A tryptophan, the only one in the chain, lay in a loop at the binding site of this target, a MaoC-like protein from Peptoniphilus. The site also took in a neighbouring phenylalanine, several helix residues and a strand where nonpolar and charged side chains alternated.

Target sequence: MRLNKDDEVVYERIFTEKDLKDYATNANFWGKHHEIPNDRGEYLLQGLLTASLTNKIGGDYDILMYRMEFDFLKKAYTGRKLKCVNVVDSLINKGGKNFIDIISDVYDENGDHLLHGFLRGILLD

Starting minibinder, 81 residues: STIIDLLGLKPNEAIFNLTIRAKDDDGDDLTIEAVVLLIRDPKTGEVDTEVKELVIDGKDKKLGLKQVSAASHFAAPSIFN

Co-folded model of the target and the binder:
């Protein structure tokens, strides 16, 4: 698969309570704020679980990420459809390697901006 | 890998640079900058981590350290796959 500057790659996902618990176990990232649901039975996602949506483009397009920056803007919850929009901000061949910068943003189904991300890597041929 | 060759790393090693900007539980700013060495076991695919550089700017230093540990486990699939 091939990417070009200004391409947009969109992913959507609903995280479940199981996803949250699996992540907490694997990353050893437990906390009381994630173990008690709100009034609607929703659980607060760990910020980095929300951010994991930004990494799917790297797997799908063989990008070796070596830098990531995240701004955690608003809380994210289980059971809501999250939308991750990745835009290729720069793709430059330098020294025979394709350096790629990606701007990633995650929204919930209400349009709230949950996370802003910057990803830098090498697009592998 | 290409990035590993450029940095003088072994093929099973990678450098991961992380910046996180967030609020702590009290609503105060927390900024984390880390440089993490990732080492993948070529037989099992398991990834070990070593924090090479770490700067935490904020009141809740324990939360900052927890975020770096979690981010190291988060990043490994992206870097190697």
């Amino acid at each position: 698969m091939r990417l070009n500057k200004d391409d947009e790659v969109v992913y959507e996902r609903i995280f479940t309570e199981k996803d949250l618990k699996d992540y907490a176990t694997n990353a050893n990232f437990w906390g009381k704020h994630h173990e008690i649901p709100n009034d609607r039975g929703e659980y607060l996602l760990q910020g980095l679980l929300t951010a994991s949506l930004t990494n799917k483009i790297g797997g799908d397009y063989d990008i070796l990420m070596y830098r990531m920056e995240f701004d955690f803007l608003k809380k994210a919850y289980t059971g809501r459809k999250l939308k991750c929009v990745n835009v290729v901000d720069s793709l430059i061949n330098k020294g025979g390697k394709n350096f790629i910068d990606i701007i990633s943003d995650v929204y919930d189904e209400n349009g709230d901006h949950l996370l802003h991300g910057f990803l830098r890597g090498i697009l592998l041929d | 890998s290409t990035i590993i060759d450029l940095l003088g790393l072994k093929p099973n090693e990678a450098i991961f640079n992380l910046t996180i900007r967030a609020k702590d539980d009290d609503g105060d700013d927390l900024t984390i900058e880390a440089v993490v060495l990732l080492i993948r076991d070529p037989k099992t695919g398991e990834v070990d981590t070593e924090v090479k550089e770490l700067v935490i700017d904020g009141k809740d230093k324990k939360l900052g350290l927890k975020q770096v540990s979690a981010a190291s486990h988060f990043a490994a699939p992206s870097i190697f796959n």

All structures and binding outcomes here were predicted by computer, not measured. The starting sequence, which could not be placed reliably on the target, was the first working design, and each trial was compared with the working design of the time.

## Trial 1: Phe16

The binder swap p.Phe16Leu was predicted to make no real difference and was not kept. It exchanged an aromatic ring in the first strand for a smaller aliphatic group, but neither version had a dependable pose from which to read contacts.

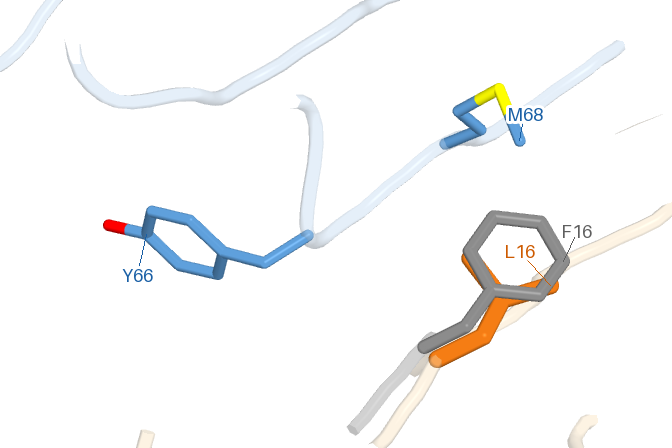
The swap p.Phe16Leu, with the old side chain in gray, the new one in orange, and target Tyr66 and Met68 in blue. In every panel, a dashed line is a polar contact in that particular model; only those that persist from model to model count as bonds in the text.

## Trial 2: Phe74

In the binder's helix, p.Phe74Met was predicted to boost binding and entered the working design. The binder now took a definite position, with Met74 against target Ser52, Met68 and Phe70. A slim, flexible, uncharged side chain probably fitted between the target's helix and strand more easily than a rigid ring.

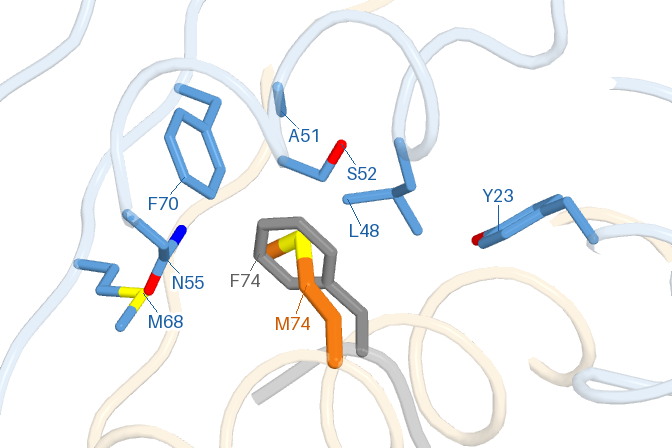
The swap p.Phe74Met among target Tyr23, Leu48, Ala51, Ser52, Asn55, Met68 and Phe70.

## Trial 3: Ile79

Further along the helix, p.Ile79Leu was predicted to be helpful and was carried forward. Isoleucine had rested on target Leu64, whereas leucine reached target Tyr66. Moving the side chain's branch away from the backbone may have helped it meet the ring, and generally suits a helix. Elsewhere, binder Asp25 gained a hydrogen bond to target His33.

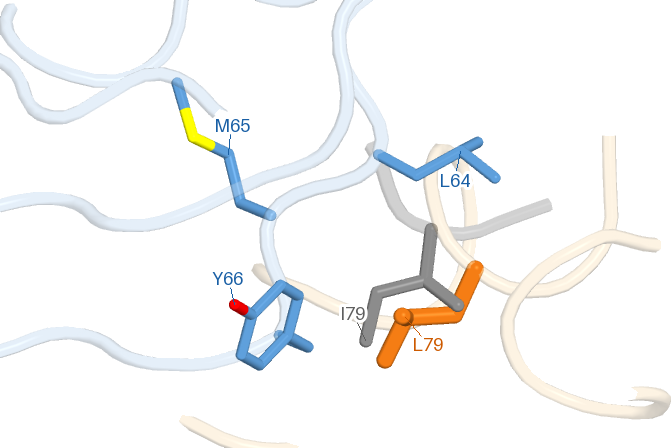
The swap p.Ile79Leu beside target Leu64, Met65 and Tyr66.

## Trial 4: Met74

The swap p.Met74Arg was predicted to diminish binding sharply and was discarded. Methionine had been lying against target Ser52, Asn55 and Phe70, and with arginine the binder no longer had a credible placement. The likely cost was forcing a charged group into a partly nonpolar recess.

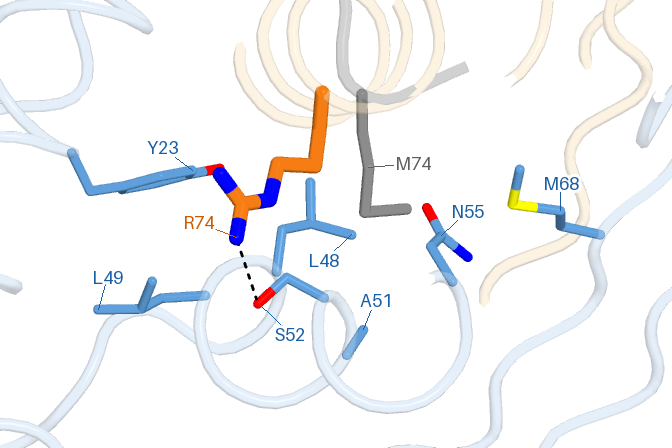
The swap p.Met74Arg with target residues including Leu48, Ser52, Asn55 and Met68.

## Trial 5: Ala71

The prediction for p.Ala71Ile, in the helix, was that it would be very harmful, so alanine stayed. Its methyl group had sat against target Leu48, which the larger isoleucine only grazed. Binder Leu18 and Met74 picked up contacts, but binder Asn17, Ile20 and Leu63 parted from target Arg67, Phe70 and Phe29, respectively. Such scattered changes suggested that the added bulk had shifted the binder.

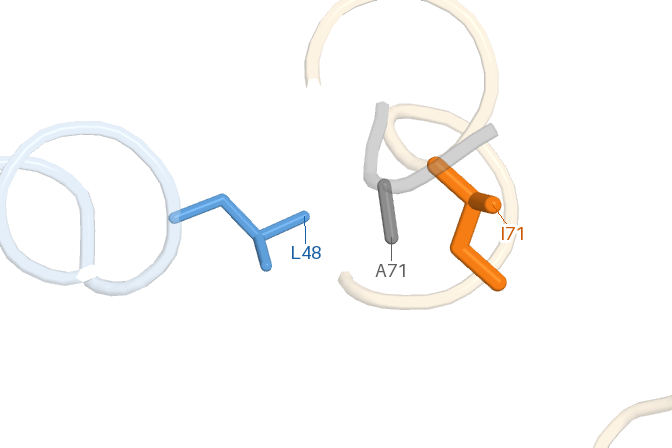
The swap p.Ala71Ile next to target Leu48.

## Trial 6: Met74

Restoring the original ring with p.Met74Phe was predicted to diminish binding greatly, and methionine was retained. Phenylalanine still met target Ser52, Asn55 and Phe70, and added Ala51 and Met68. The binder's first strand also gained contacts, including a salt bridge from Arg21 to target Glu69. However, binder Ile20, Leu63 and Ala71 lost hold of target Phe70, Phe29 and Leu48, respectively. The ring seemed to win local packing at the expense of the wider fit.

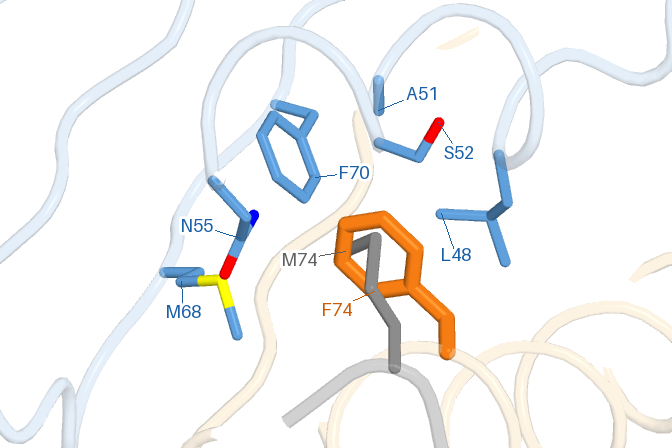
The swap p.Met74Phe among target Leu48, Ala51, Ser52, Asn55, Met68 and Phe70.

## Trial 7: Asp41, Met74 and Leu79

Together, p.Asp41Asn, p.Met74Phe and p.Leu79Ile were predicted to be very harmful, and none was kept. Binder position 41, in the second strand, had no lasting target contact in either form. Phe74 again added target Ala51 and Met68, while binder Ile20 and Ala71 again lost packing. Ile79 only skimmed target Leu64 and Met65, where leucine had leaned on Tyr66. Trials 3 and 6 cast suspicion on both helix swaps, but the effect of Asn41 could not be separated.

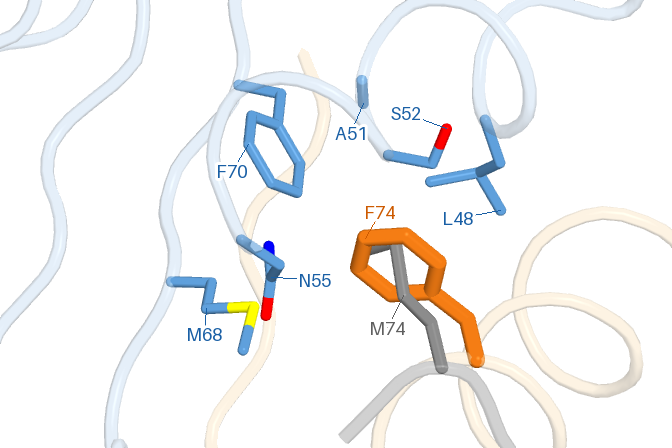
The p.Met74Phe swap of this trial, with target Leu48, Ala51, Ser52, Asn55, Met68 and Phe70.

## Trial 8: Ala22

In the first strand, p.Ala22Gly was predicted to be helpful and joined the working design. Alanine had pressed against target Phe72, which glycine hardly reached. Binder Leu79 added a contact with target Leu64, while binder Asp25 lost its hydrogen bond to target His33. These contacts did not clearly explain the gain, though a more pliable backbone may have let the strand settle.

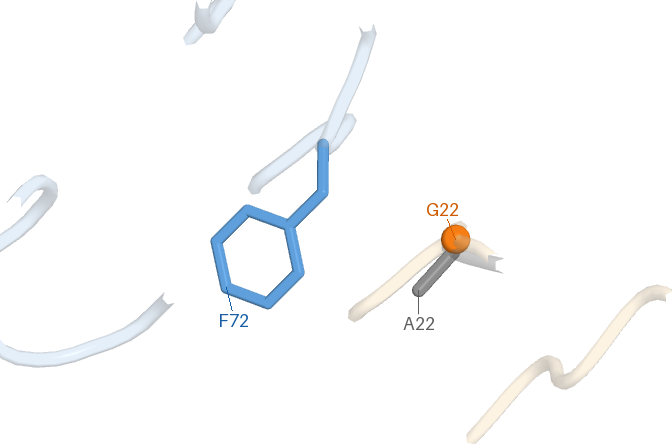
The swap p.Ala22Gly beside target Phe72.

## Trial 9: Ile20, Arg21 and Leu79

The combination of p.Ile20Met, p.Arg21Tyr and p.Leu79Ala was predicted to diminish binding severely and was dropped. Binder Ile20 had nestled among target Leu48, Phe70 and Phe72. Binder Arg21 had formed backbone hydrogen bonds with those phenylalanines and a salt bridge with target Asp71, and Leu79 had covered target Leu64 and Tyr66. No trustworthy pose remained. Losing a charge pair while altering two nonpolar contacts was plausibly too much, but no single swap could be blamed.

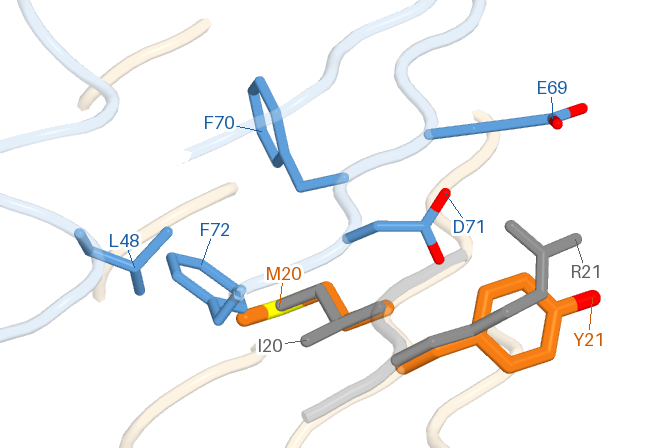
The swaps p.Arg21Tyr and p.Ile20Met with target Leu48, Glu69, Phe70, Asp71 and Phe72.

## Trial 10: Asp25

A loop swap, p.Asp25Asn, was predicted to be harmless but no improvement, so aspartate remained. Both side chains lay against target His33. They are similar in shape, which suggested that this contact did not depend on a negative charge.

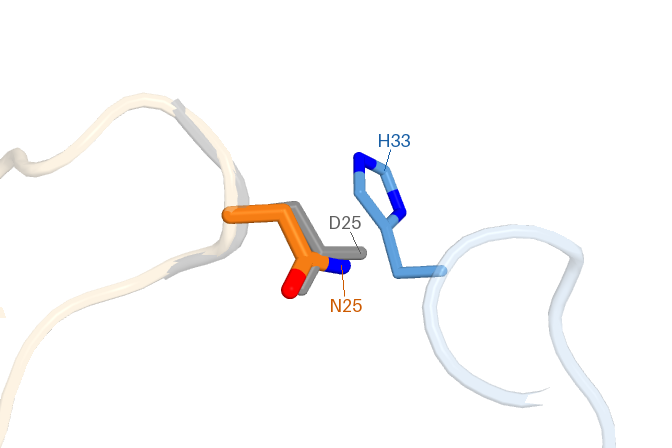
The swap p.Asp25Asn next to target His33.

## Trial 11: Asp26

With p.Asp26Asn, predicted binding was essentially unchanged, and the working design stayed as it was. Neither residue at this binder loop position engaged the target consistently, so removing the charge presumably disturbed little.

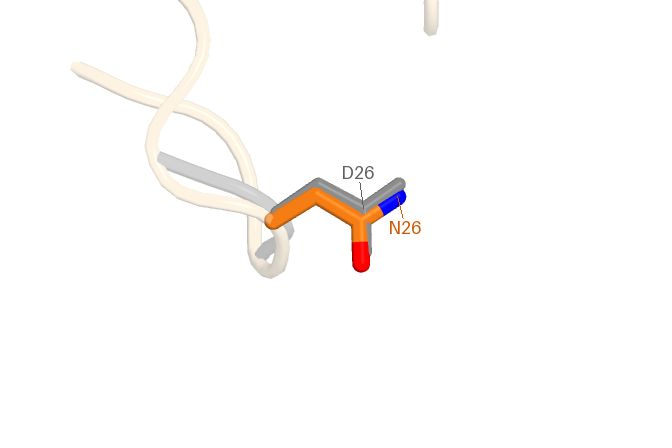
The swap p.Asp26Asn, with no target residue near enough to draw.

## Trial 12: Phe16

The first-strand swap p.Phe16Val was predicted to be harmful and was rejected. Phenylalanine had contacted target Met68, whereas valine met target Tyr66. Binder Leu18 and Met74 gained contacts, but binder Ile20 came away from target Leu48 and Phe70, and Leu79 from target Tyr66. Valine was perhaps too short to replace the ring without the surrounding packing rearranging.

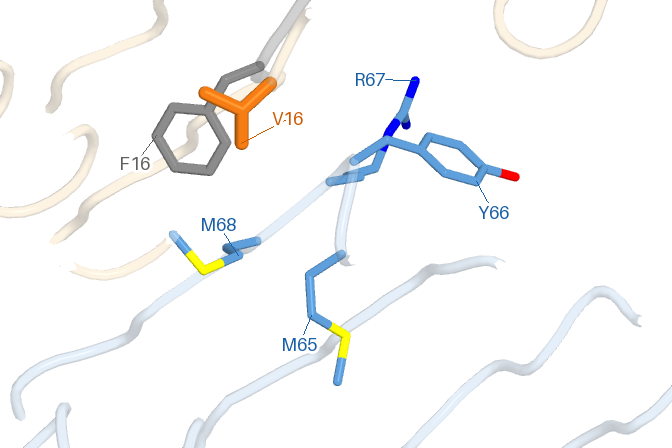
The swap p.Phe16Val alongside target Met65, Tyr66, Arg67 and Met68.

## Trial 13: Ile3

Near the binder's amino terminus, p.Ile3Val was predicted to be neutral and was not adopted. It trimmed one carbon from a loop side chain that had no stable contact with the target before or after.

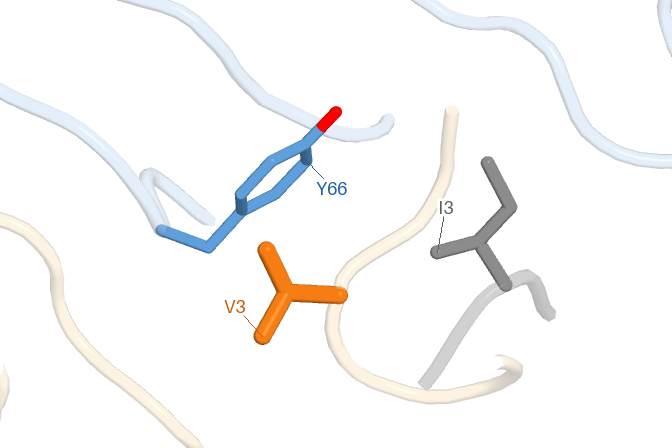
The swap p.Ile3Val and target Tyr66, with the old binder laid onto the new pose.

## Trial 14: Asn17, Asp26 and Gln67

Made together, p.Asn17Glu, p.Asp26Asn and p.Gln67Leu were predicted to boost binding, and all three entered the working design. In the binder's first strand, Glu17 preserved the backbone hydrogen bonds to target Tyr66 and Met68 and the packing against target Arg67, and added a salt bridge to that arginine. In the helix, Leu67 touched target Phe29 and Leu48 as glutamine had, but offered them a wholly nonpolar side chain. Binder Asn26 had no regular partner, and Ile20 lost its contact with target Leu48. The charge pair and the better hydrophobic match were both plausible causes, but neither was tested alone.

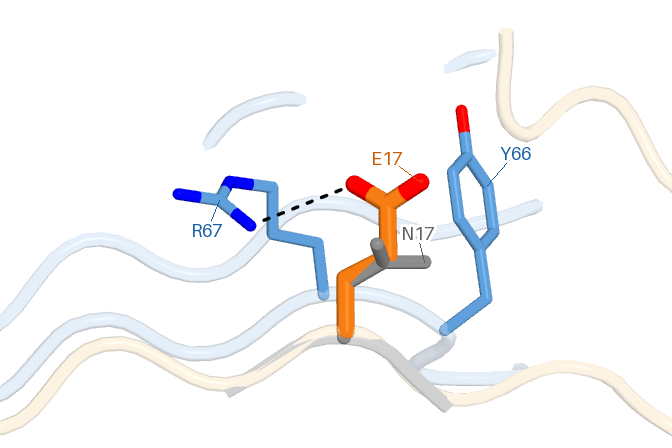
The p.Asn17Glu swap of this trial, with target Tyr66 and Arg67.

## Trial 15: Phe16

Tried on the new working design, p.Phe16Leu was predicted to diminish binding and was left out. Leucine contacted target Tyr66 and Met68 just as phenylalanine had, and binder Met74 and Ala75 also reached Met68. However, binder Ile20 lost target Phe70, and binder Ser78 lost its hydrogen bond to the backbone of target Met65. The larger ring may have maintained the spacing for those contacts. In trial 1, the same swap had perhaps had no settled interface to disturb.

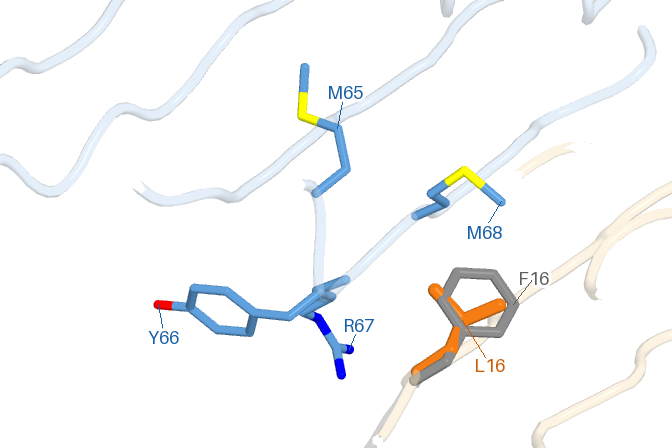
The swap p.Phe16Leu alongside target Met65, Tyr66, Arg67 and Met68.

## Trial 16: Arg21

Shortening a first-strand side chain with p.Arg21Ala was predicted to be very harmful, so arginine stayed. Alanine kept the backbone hydrogen bonds to target Phe70 and Phe72 but gave up both the packing and the salt bridge with target Asp71. Because the strand pairing survived, the loss pointed to the long, positively charged side chain itself.

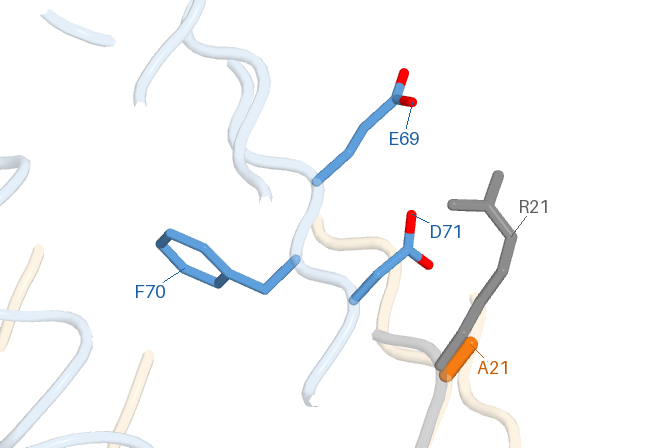
The swap p.Arg21Ala with target Glu69, Phe70 and Asp71.

## Trial 17: Leu79

Under p.Leu79Val, binding was predicted to diminish, and leucine was retained. Leucine had spanned target Leu64 and Tyr66, while valine reached only Leu64, and binder Ser78 lost its hydrogen bond to the backbone of target Met65. Like isoleucine, valine branches next to the backbone, a shape that apparently made the tyrosine harder to reach.

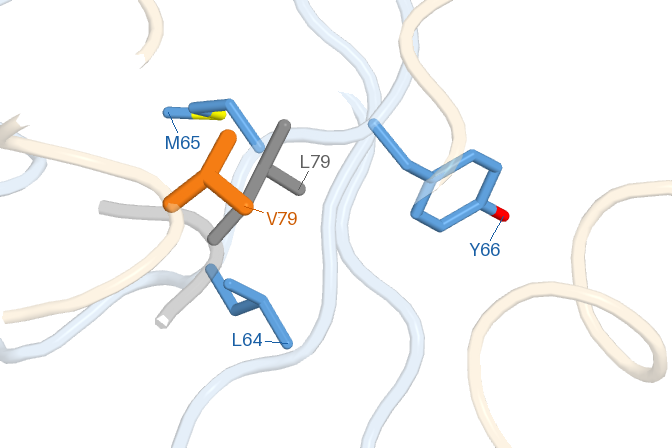
The swap p.Leu79Val beside target Leu64, Met65 and Tyr66.

## Trial 18: Lys23

The first-strand swap p.Lys23Pro was predicted to be harmless, though without benefit, and was not kept. Lysine had made no persistent target contact, and proline only brushed target Phe72. Proline often disrupts strands, but this one lay beyond the stretch paired with the target, which may explain why it was tolerated.

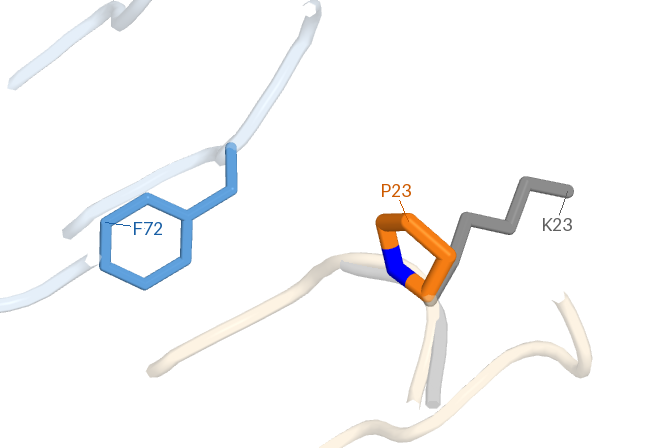
The swap p.Lys23Pro near target Phe72.

## Trial 19: Ile4

The swap p.Ile4Arg left predicted binding about where it was and was not taken up. Neither residue in this binder loop held on to the target, so even a change from nonpolar to charged seemed to matter little.

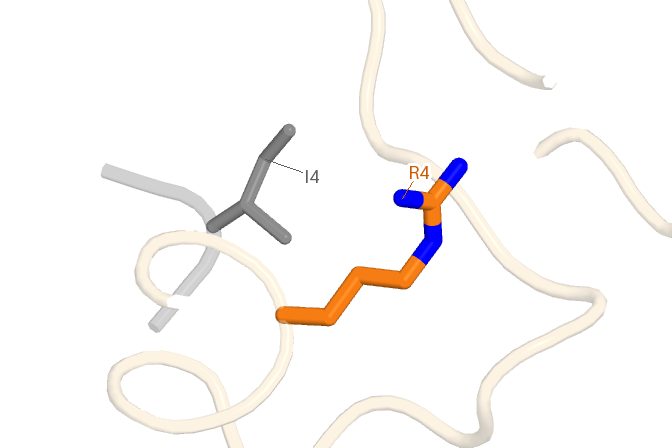
The swap p.Ile4Arg, with the old binder laid onto the new pose and no target residue close enough to draw.

## The final design

The best design was the one from trial 14, carrying p.Asn17Glu, p.Ala22Gly, p.Asp26Asn, p.Gln67Leu, p.Phe74Met and p.Ile79Leu. It was predicted to bind far better than the start, through a confidently modelled interface.

Final sequence: STIIDLLGLKPNEAIFELTIRGKDDNGDDLTIEAVVLLIRDPKTGEVDTEVKELVIDGKDKKLGLKLVSAASHMAAPSLFN

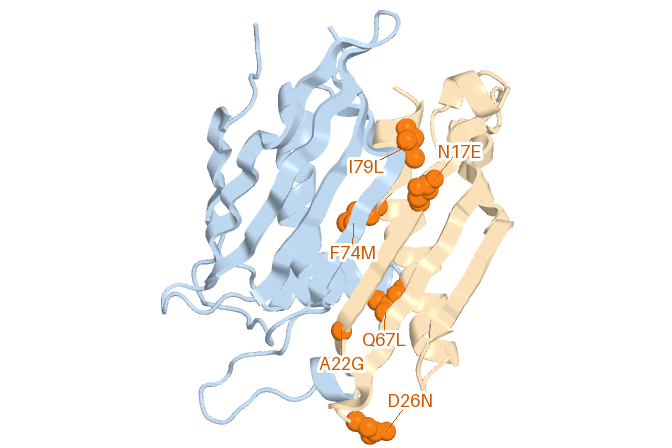
The whole final complex, with the target in pale blue, the binder in pale orange and the side chains that differ from the start as orange spheres.

## What the target wanted

The predictions favored a binder strand paired with the target's strand, through backbone hydrogen bonds from binder positions 17, 19 and 21 to target Tyr66, Met68, Phe70 and Phe72. Its polar side chains matched the target's charged row: Arg21 with target Asp71, Thr19 with target Arg67 and Glu69, and Glu17 with target Arg67. Of these, only Arg21 was tested alone. Among the strand's other residues, phenylalanine was preferred to leucine or valine at 16 once the interface had formed, Ile20 covered target Phe70 and Phe72, and glycine was preferred to alanine at 22.

On the binder's helix, the predictions favored a small residue at 71 against target Leu48, a flexible, uncharged methionine at 74, and a leucine at 79 spanning target Leu64 and Tyr66. Binder Leu63, Lys66, Leu67 and Ala70 gathered around target Phe29, while binder Lys66 and Ser78 hydrogen-bonded to the target backbone at Trp30 and Met65, respectively.

Swaps at binder positions 3, 4, 23, 25 and 26 made little predicted difference. The changes the predictions argued against were added bulk at 71, a ring or a positive charge at 74, a side chain branched next to the backbone at 79, a smaller residue at 16, and loss of the arginine at 21.